# Side-chain edits in a minibinder against an Actinotignum Panacea domain protein

The target was an antitoxin SocA-like Panacea domain-containing protein from Actinotignum.

Target sequence: MASITHVAGYILQRCGDMTTMKMQKLAFYSQAHCLATRGYPLFPEDFQAWRGGPVSPALFNQHRGKFIIRKGELDSTITADEAQIVNEVVDRLAQLSGNQLSARTHSEDPWKNMREGLSPIEIGDRLISKESLQSYYSQHPVLG

Starting minibinder, 90 residues: VLEIYNFHKRKFEAVMAATPKKQHKKALAIHYGRESAKYNKILAKWQAKVAAGEAAGLDGSPEVKRNRRIVQILEAHLDAIEVNLMQYLH

This is the structural model for those sequences.
Amino acid sequence: MASITHVAGYILQRCGDMTTMKMQKLAFYSQAHCLATRGYPLFPEDFQAWRGGPVSPALFNQHRGKFIIRKGELDSTITADEAQIVNEVVDRLAQLSGNQLSARTHSEDPWKNMREGLSPIEIGDRLISKESLQSYYSQHPVLG
Amino acid sequence: VLEIYNFHKRKFEAVMAATPKKQHKKALAIHYGRESAKYNKILAKWQAKVAAGEAAGLDGSPEVKRNRRIVQILEAHLDAIEVNLMQYLH
């Protein structure tokens, strides 16, 4: 099982420099895709339903204070099977901006349900469970 | 891009400097809402220009390419606003 940091490092190797928000969303969709298509998590770290979309605090601590994260800043060591899952996601989604990816998450149940009762500007950090990712994205594939 | 992030960082810092500590969360949330609405309104205008050029079959034209770059810059502003806010509020 990979760490979210190593998965993010691999995303950076494949895609080059990006905003930290975009990196968070590509890691999110990689996990969702793995859960939906393979039935197991790509990494153990969880996402929370922050105001701007899903964010992993574990990954956030790796880029706190940064707007851009650069290729090579994170260890990218993952297995070939893990890389295949990530490649499927980035080949389809990496052309979207961080803002576009975030907007997509706002329309999908895993984030939206964990924001129930909150206004768009209210702070929230409710857990987005792996079960909710697997359930929703099995019926609404990440890759469409 | 780093300049866009620093521009918004300075604005958030100014809001905090002008506001009592116990009101920082509320003041930043109001500021964020105003800034985000402003940039989203401008973004929608430029996204419509890009869409019109694409519908007209002008995807490769210098004008559509320039308008896409403007959209990218505006998206960077929205990203910077959100990333700056995450430093203070999550």

All structures and changes in binding described here came from computation, not from experiment.

The binder met the target mainly through its third helix. Binder E75 and D79 lay near target S97 and N99, and D79, A80 and V83 gathered around target F67, joined by V1 and Y5 from the binder's N-terminal end. Farther along, binder E82 reached the backbone of target G52, L85 lay against target R51, and M86 and H90 met target W50. The second helix contributed K25, beside target I123, and Y32, against target R51 and I121.

Each mutant was made from the best design up to that point, the incumbent, and compared with it.

## V83A

Replacing V83 in helix 3 with alanine left predicted affinity about the same, and the starting design remained the incumbent. Alanine touched target F67 as valine had, although binder V1 lost contact with target I68. The two methyl groups of valine seemed to add little here.

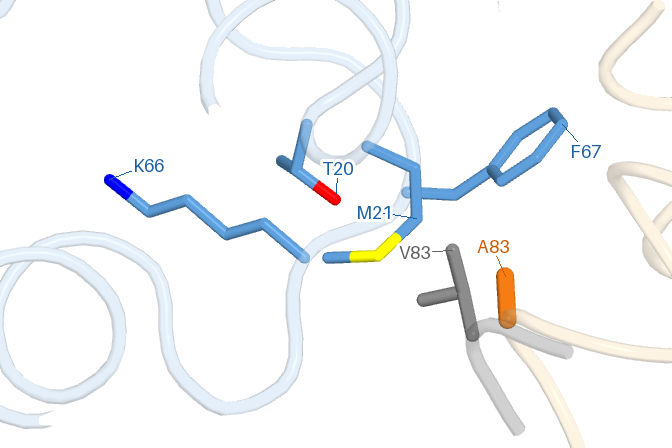
Binder edit V83A beside target M21 and F67, with the old side chain in gray, the new one in orange and target residues in blue. Here and below, any dashes link polar atoms that lie close in one sampled model; some don't hold up in repeat predictions, and the text doesn't count them.

## D79V and M86L

The double mutant D79V with M86L, both in helix 3, ranked worse and was set aside. D79 had rested on target M21 and F67 and hydrogen-bonded to the backbone of N99, while M86 had lain against target W50 and F60. The mutant could not be placed reliably on the target, so its contacts were unknown. A valine side chain cannot form hydrogen bonds, which may have mattered, but neither edit was tested alone.

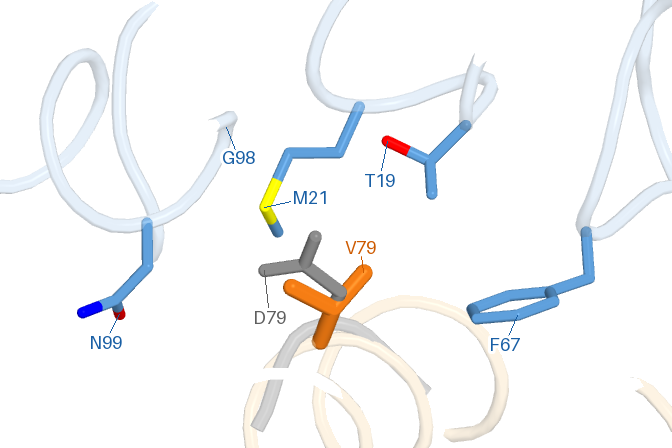
Binder edit D79V with target T19, M21, F67, G98 and N99.

## Y32A

With Y32A in helix 2, the modelled interaction became far stronger, and this mutant became the incumbent. Tyrosine had pressed against target R51 and I121, whereas alanine only grazed R51. At the binder's C terminus, the backbone of H90 gained a hydrogen bond to target R64. Since removing contacts helped, the large ring had probably crowded the target's loops and kept the binder from settling.

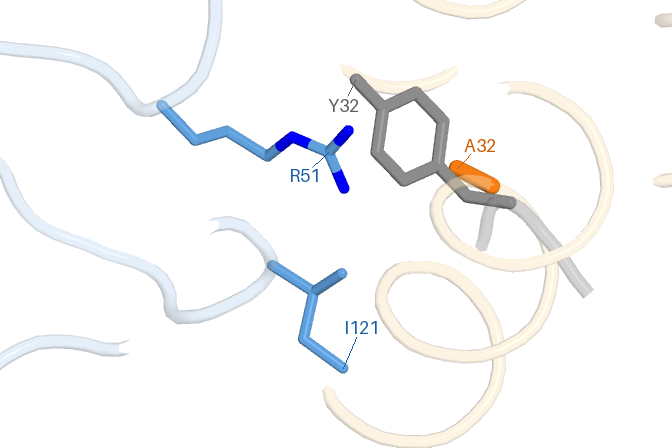
Binder edit Y32A next to target R51 and I121.

## M86N

Predicted affinity rose with M86N, which was carried forward. Asparagine sat against the same target rings as methionine, W50 and F60, and no new hydrogen bond appeared. A short amide may have fitted this aromatic surface more easily than a long, flexible thioether, but the contacts did not explain the gain.

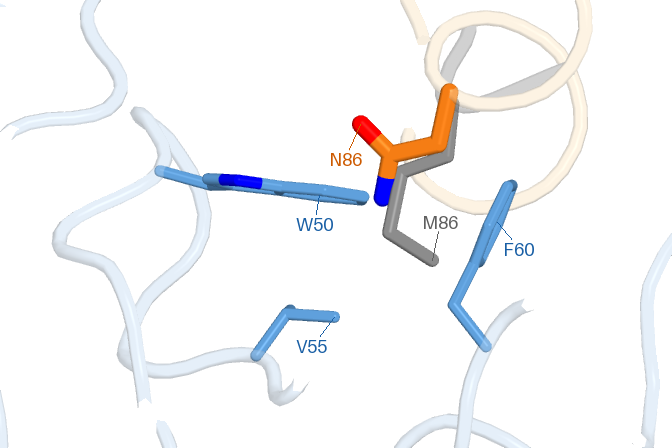
Binder edit M86N with target W50, V55 and F60.

## D79L

The D79L mutant was a poorer predicted binder and was dropped. In the incumbent, aspartate hydrogen-bonded to target T19 and touched M21 and F67. Leucine kept the latter contacts and added target G98, but gave up the bond. Elsewhere, the backbone of binder A29 lost its hydrogen bond to target R51, and binder E82 lost contact with target M21. Extra nonpolar surface apparently could not replace a polar anchor.

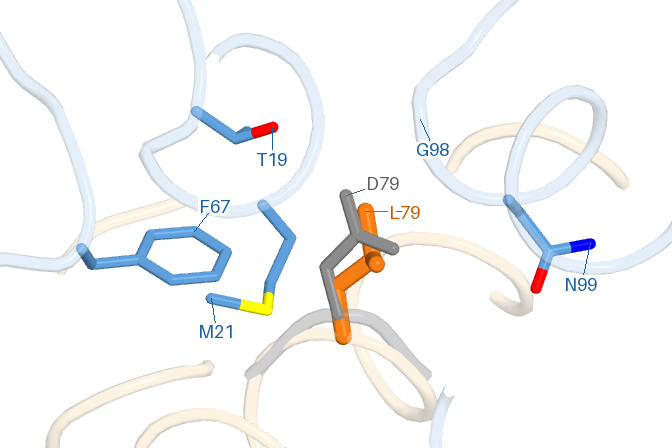
Binder edit D79L among target T19, M21, F67 and G98.

## D79E

At the same position, D79E ranked better and entered the incumbent. Glutamate preserved the hydrogen bond to target T19 and the contacts with M21 and F67. It also fitted against T19, G98 and N99 and bonded to the backbone of the last two. The extra methylene probably let the carboxylate reach backbone NH groups at the start of a target helix, a favorable setting for a negative charge.

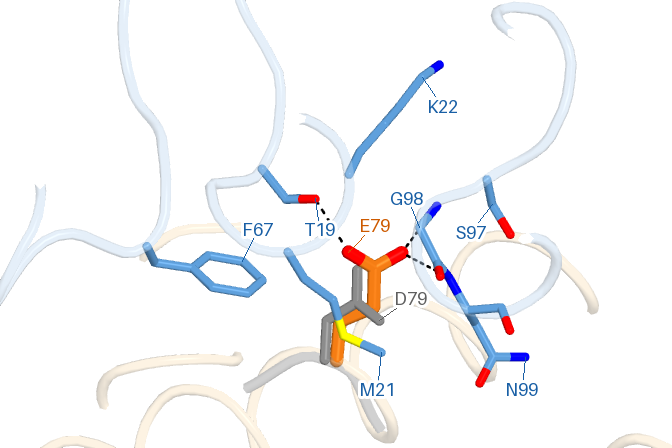
Binder edit D79E with target T19, M21, F67, G98 and N99.

## L89R

L89R, near the end of helix 3, made no clear difference to the ranking, so leucine stayed. Where leucine had leaned on target I123, arginine lay against W50 and hydrogen-bonded to the backbone of G124, while its own backbone bonded to target R64. Binder A29 picked up target I123, but binder H90 lost both W50 and R64. The new contacts thus looked largely like an exchange between neighbors.

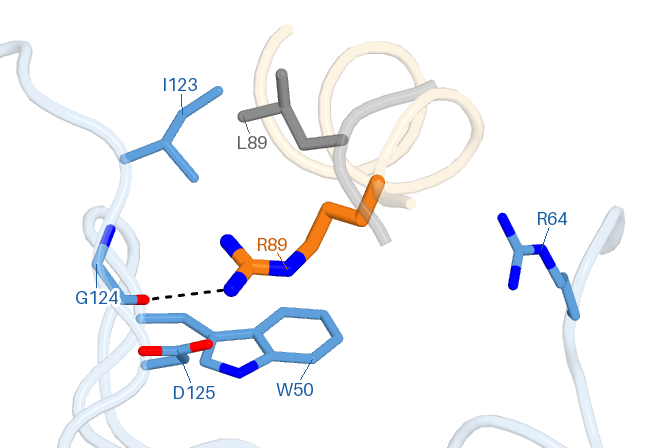
Binder edit L89R with target W50, R64, I123 and G124.

## E82L

The helix 3 edit E82L was expected to reduce affinity and was not kept. Glutamate had formed a salt bridge with target R51 and a hydrogen bond to the backbone of G52. Leucine touched target M21 and G52 but could make neither polar interaction. As at position 79, the carboxylate appeared to be worth more than nonpolar contact.

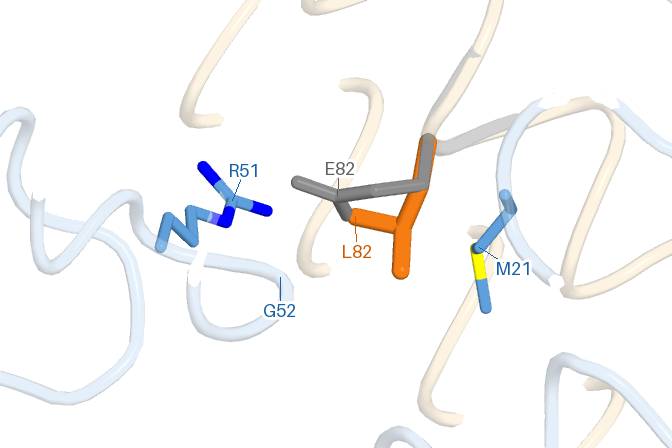
Binder edit E82L beside target M21, R51 and G52.

## I30V

The modelled interaction was essentially unchanged by I30V in helix 2, and the incumbent stood. Both side chains only brushed target I121, so the missing methyl group probably had little part in recognition.

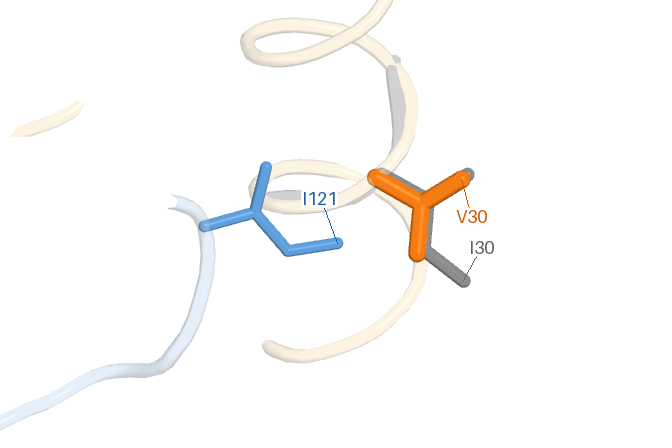
Binder edit I30V near target I121.

## Y5F

The Y5F mutant, altered in helix 1, ranked about level with the incumbent and was not adopted. Phenylalanine met target F67 just as tyrosine had, suggesting that the ring supplied the contact and the hydroxyl was dispensable.

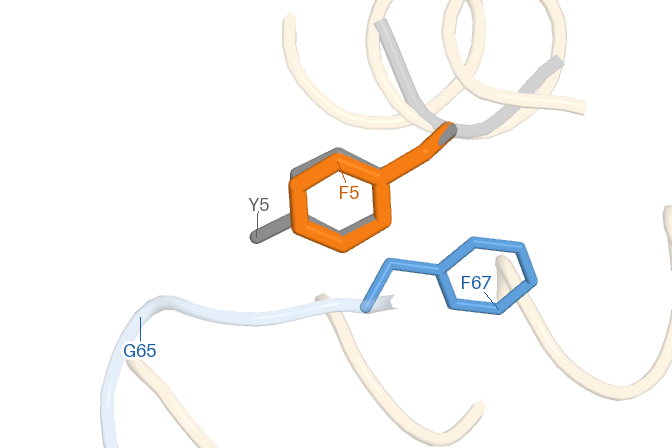
Binder edit Y5F with target G65 and F67.

## E75D and E79D

Shortening two helix 3 acids together, by E75D and E79D, lowered predicted affinity, and both glutamates were retained. D75 kept the hydrogen bond to target S97 and added one to N99, while its packing shifted from N99 and Q100 to S97. D79 still bonded to target T19 and the N99 backbone, but lost the bond to G98 and its close fit against T19 and N99. Because E79D reversed an edit that had helped on its own, it was the likelier cause.

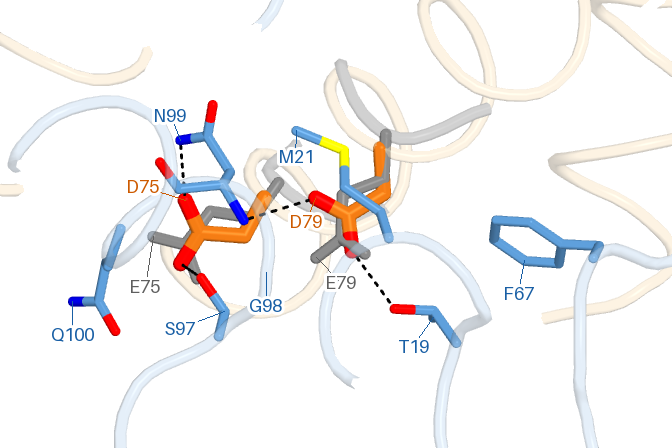
Binder edits E75D and E79D with target T19, S97, G98, N99 and Q100.

## V83T and L89T

Together, V83T and L89T gave a better predicted binder, and both were carried forward. T83 took over valine's contact with target F67, and T89 took over leucine's with target I123. Binder A29 also came against I123. Threonine offers a methyl group for packing and a hydroxyl that can face water, which may suit partly exposed positions. The similar contacts left the cause uncertain, however, and neither edit could be credited separately.

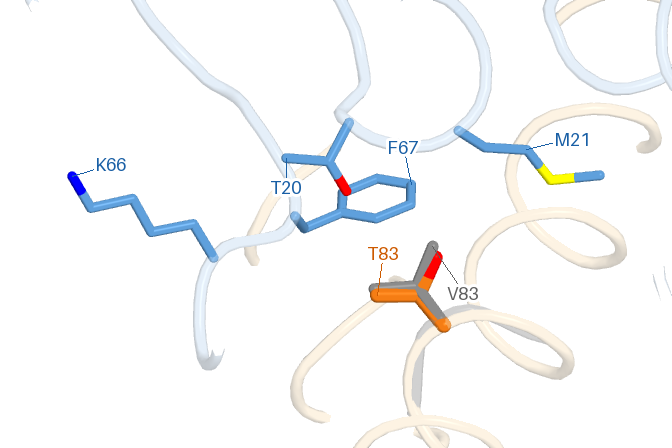
Binder edit V83T with target T20, M21, K66 and F67.

## L85D

L85D in helix 3 weakened the modelled interaction, so the incumbent was unchanged. Leucine had lain along target R51, and aspartate formed a salt bridge with it. Binder E82, however, lost its own bridge to R51 and its bond to the target G52 backbone, pairing instead with the binder's K25 and with target S102. Binder E75 gained contact with target Q100. The new acid seemed to have displaced a better-placed partner of R51 while also sacrificing leucine's packing.

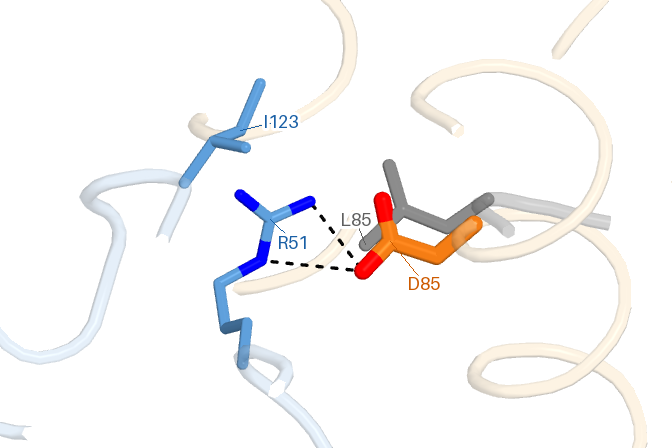
Binder edit L85D beside target R51 and I123.

## G33Q

Predicted affinity held about steady with G33Q in helix 2, and glycine was kept. Glycine had scarcely reached target R51 and I121, whereas glutamine hydrogen-bonded to the first and rested on the second. Binder A29 and L85 gained contacts with target I121 and I123, respectively. The cost of ordering and desolvating a flexible polar side chain may have offset these additions.

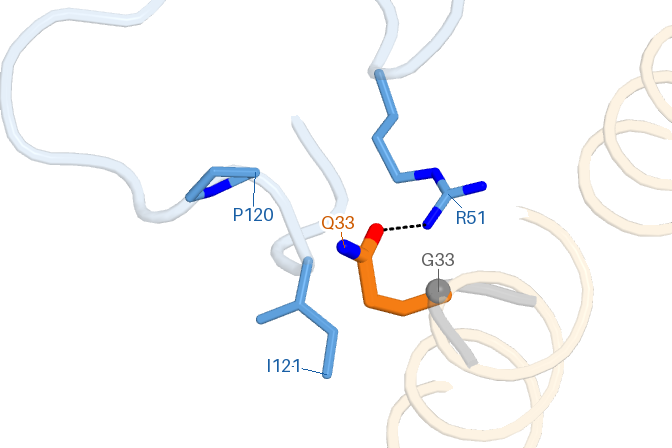
Binder edit G33Q with target R51, P120 and I121.

## R34K

The neighboring edit R34K ranked much like the incumbent and was not taken up. Neither residue made a lasting contact with the target, and the positive charge was conserved, consistent with a position outside the interface.

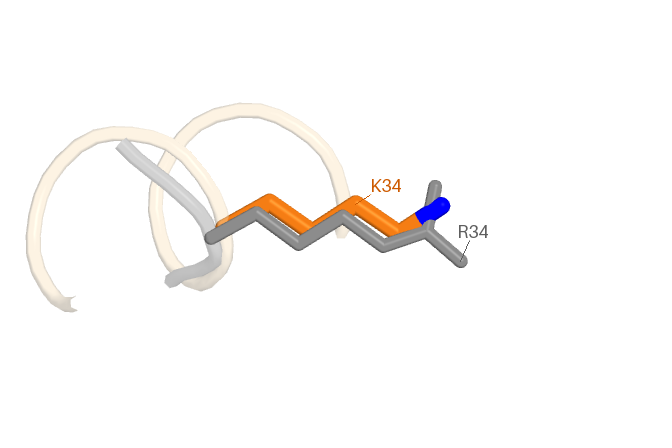
Binder edit R34K, with no target residue near enough to be drawn.

## E75D

On its own, E75D had no evident effect on predicted affinity, and glutamate remained. Both acids hydrogen-bonded to target S97 and touched N99; aspartate added a bond to N99 and closer packing with S97. This tolerance supported the inference that E79D had caused the loss when both acids were shortened.

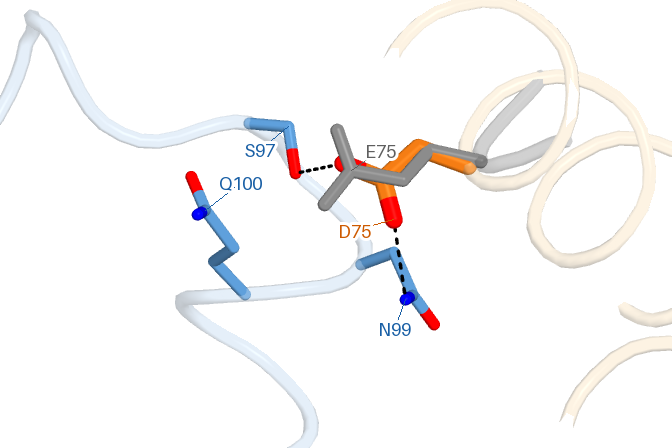
Binder edit E75D with target S97, N99 and Q100.

## Y5T and H90I

Combining Y5T in helix 1 with H90I at the C terminus produced a poorer predicted binder, which was discarded. T5 retained little of tyrosine's contact with target F67. I90 kept histidine's contact with target W50 and the backbone hydrogen bond to R64, and also reached F60, while binder E82 gained packing against target R51. Loss of the ring at position 5 was a plausible cause, given that phenylalanine had been tolerated, but a cost from H90I could not be excluded.

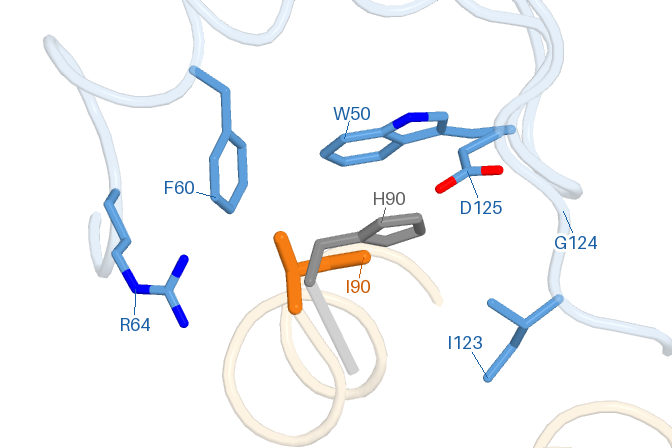
Binder edit H90I with target W50, F60 and R64.

## E79W and H90N

The mutant carrying E79W and H90N ranked far worse, and neither edit was kept. Tryptophan touched target M21, F67, G98 and N99 but made none of glutamate's hydrogen bonds, and binder L78 lost contact with target N99. N90 preserved histidine's interactions with target W50 and R64. The contacts therefore pointed to the bulky ring in the carboxylate's place, in line with D79L, although the two edits were not separated.

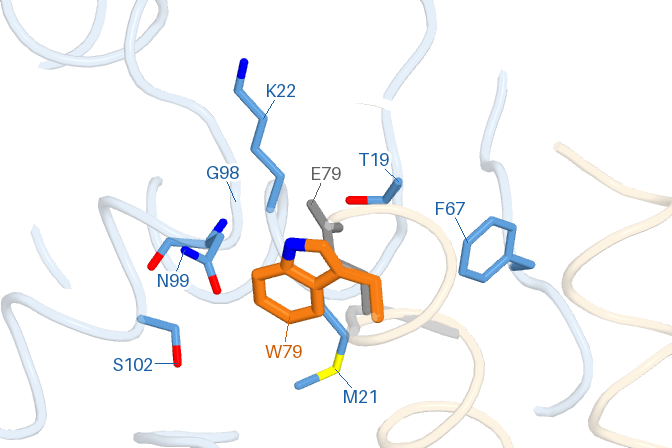
Binder edit E79W among target T19, M21, F67, G98 and N99.

## The final design

The best design carried Y32A, D79E, V83T, M86N and L89T. It ranked far better than the start, and its interface was predicted with confidence.

Final sequence: VLEIYNFHKRKFEAVMAATPKKQHKKALAIHAGRESAKYNKILAKWQAKVAAGEAAGLDGSPEVKRNRRIVQILEAHLEAIETNLNQYTH

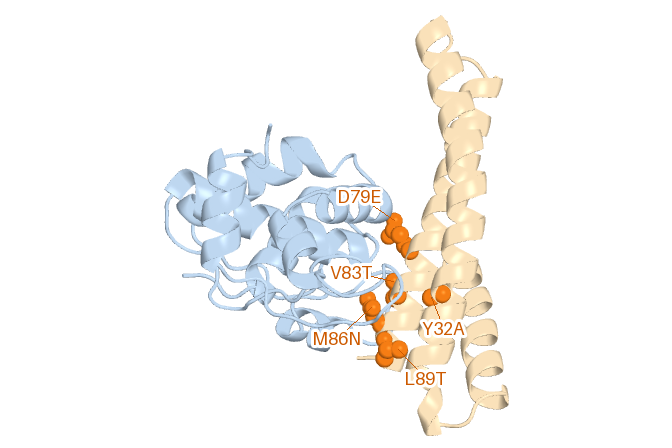
The whole final complex, with the target in pale blue, the binder in pale orange and side chains that differ from the start as orange spheres.

## What this target wants from a binder

The predictions favored an interface carried by helix 3 and anchored by two acids. At binder position 79, glutamate did best, being long enough to link target T19 with the backbone of G98 and N99. At 82, glutamate engaged target R51 and G52. Position 75 accepted either acid.

Around these anchors, the predictions favored modest side chains: alanine over tyrosine at 32, facing target R51; asparagine over methionine at 86, against target W50 and F60; and threonines at 83 and 89, as a pair, against target F67 and I123. Leucine at 85 and an aromatic ring at 5 appeared worth keeping, while the edits tried at 30, 33 and 34 made little difference.

The computed results argued against a nonpolar or bulky replacement for either anchoring acid, a large ring at 32, and a competing acid at 85. Added contacts alone were a poor guide to predicted affinity, particularly when they came at the expense of a neighbor's.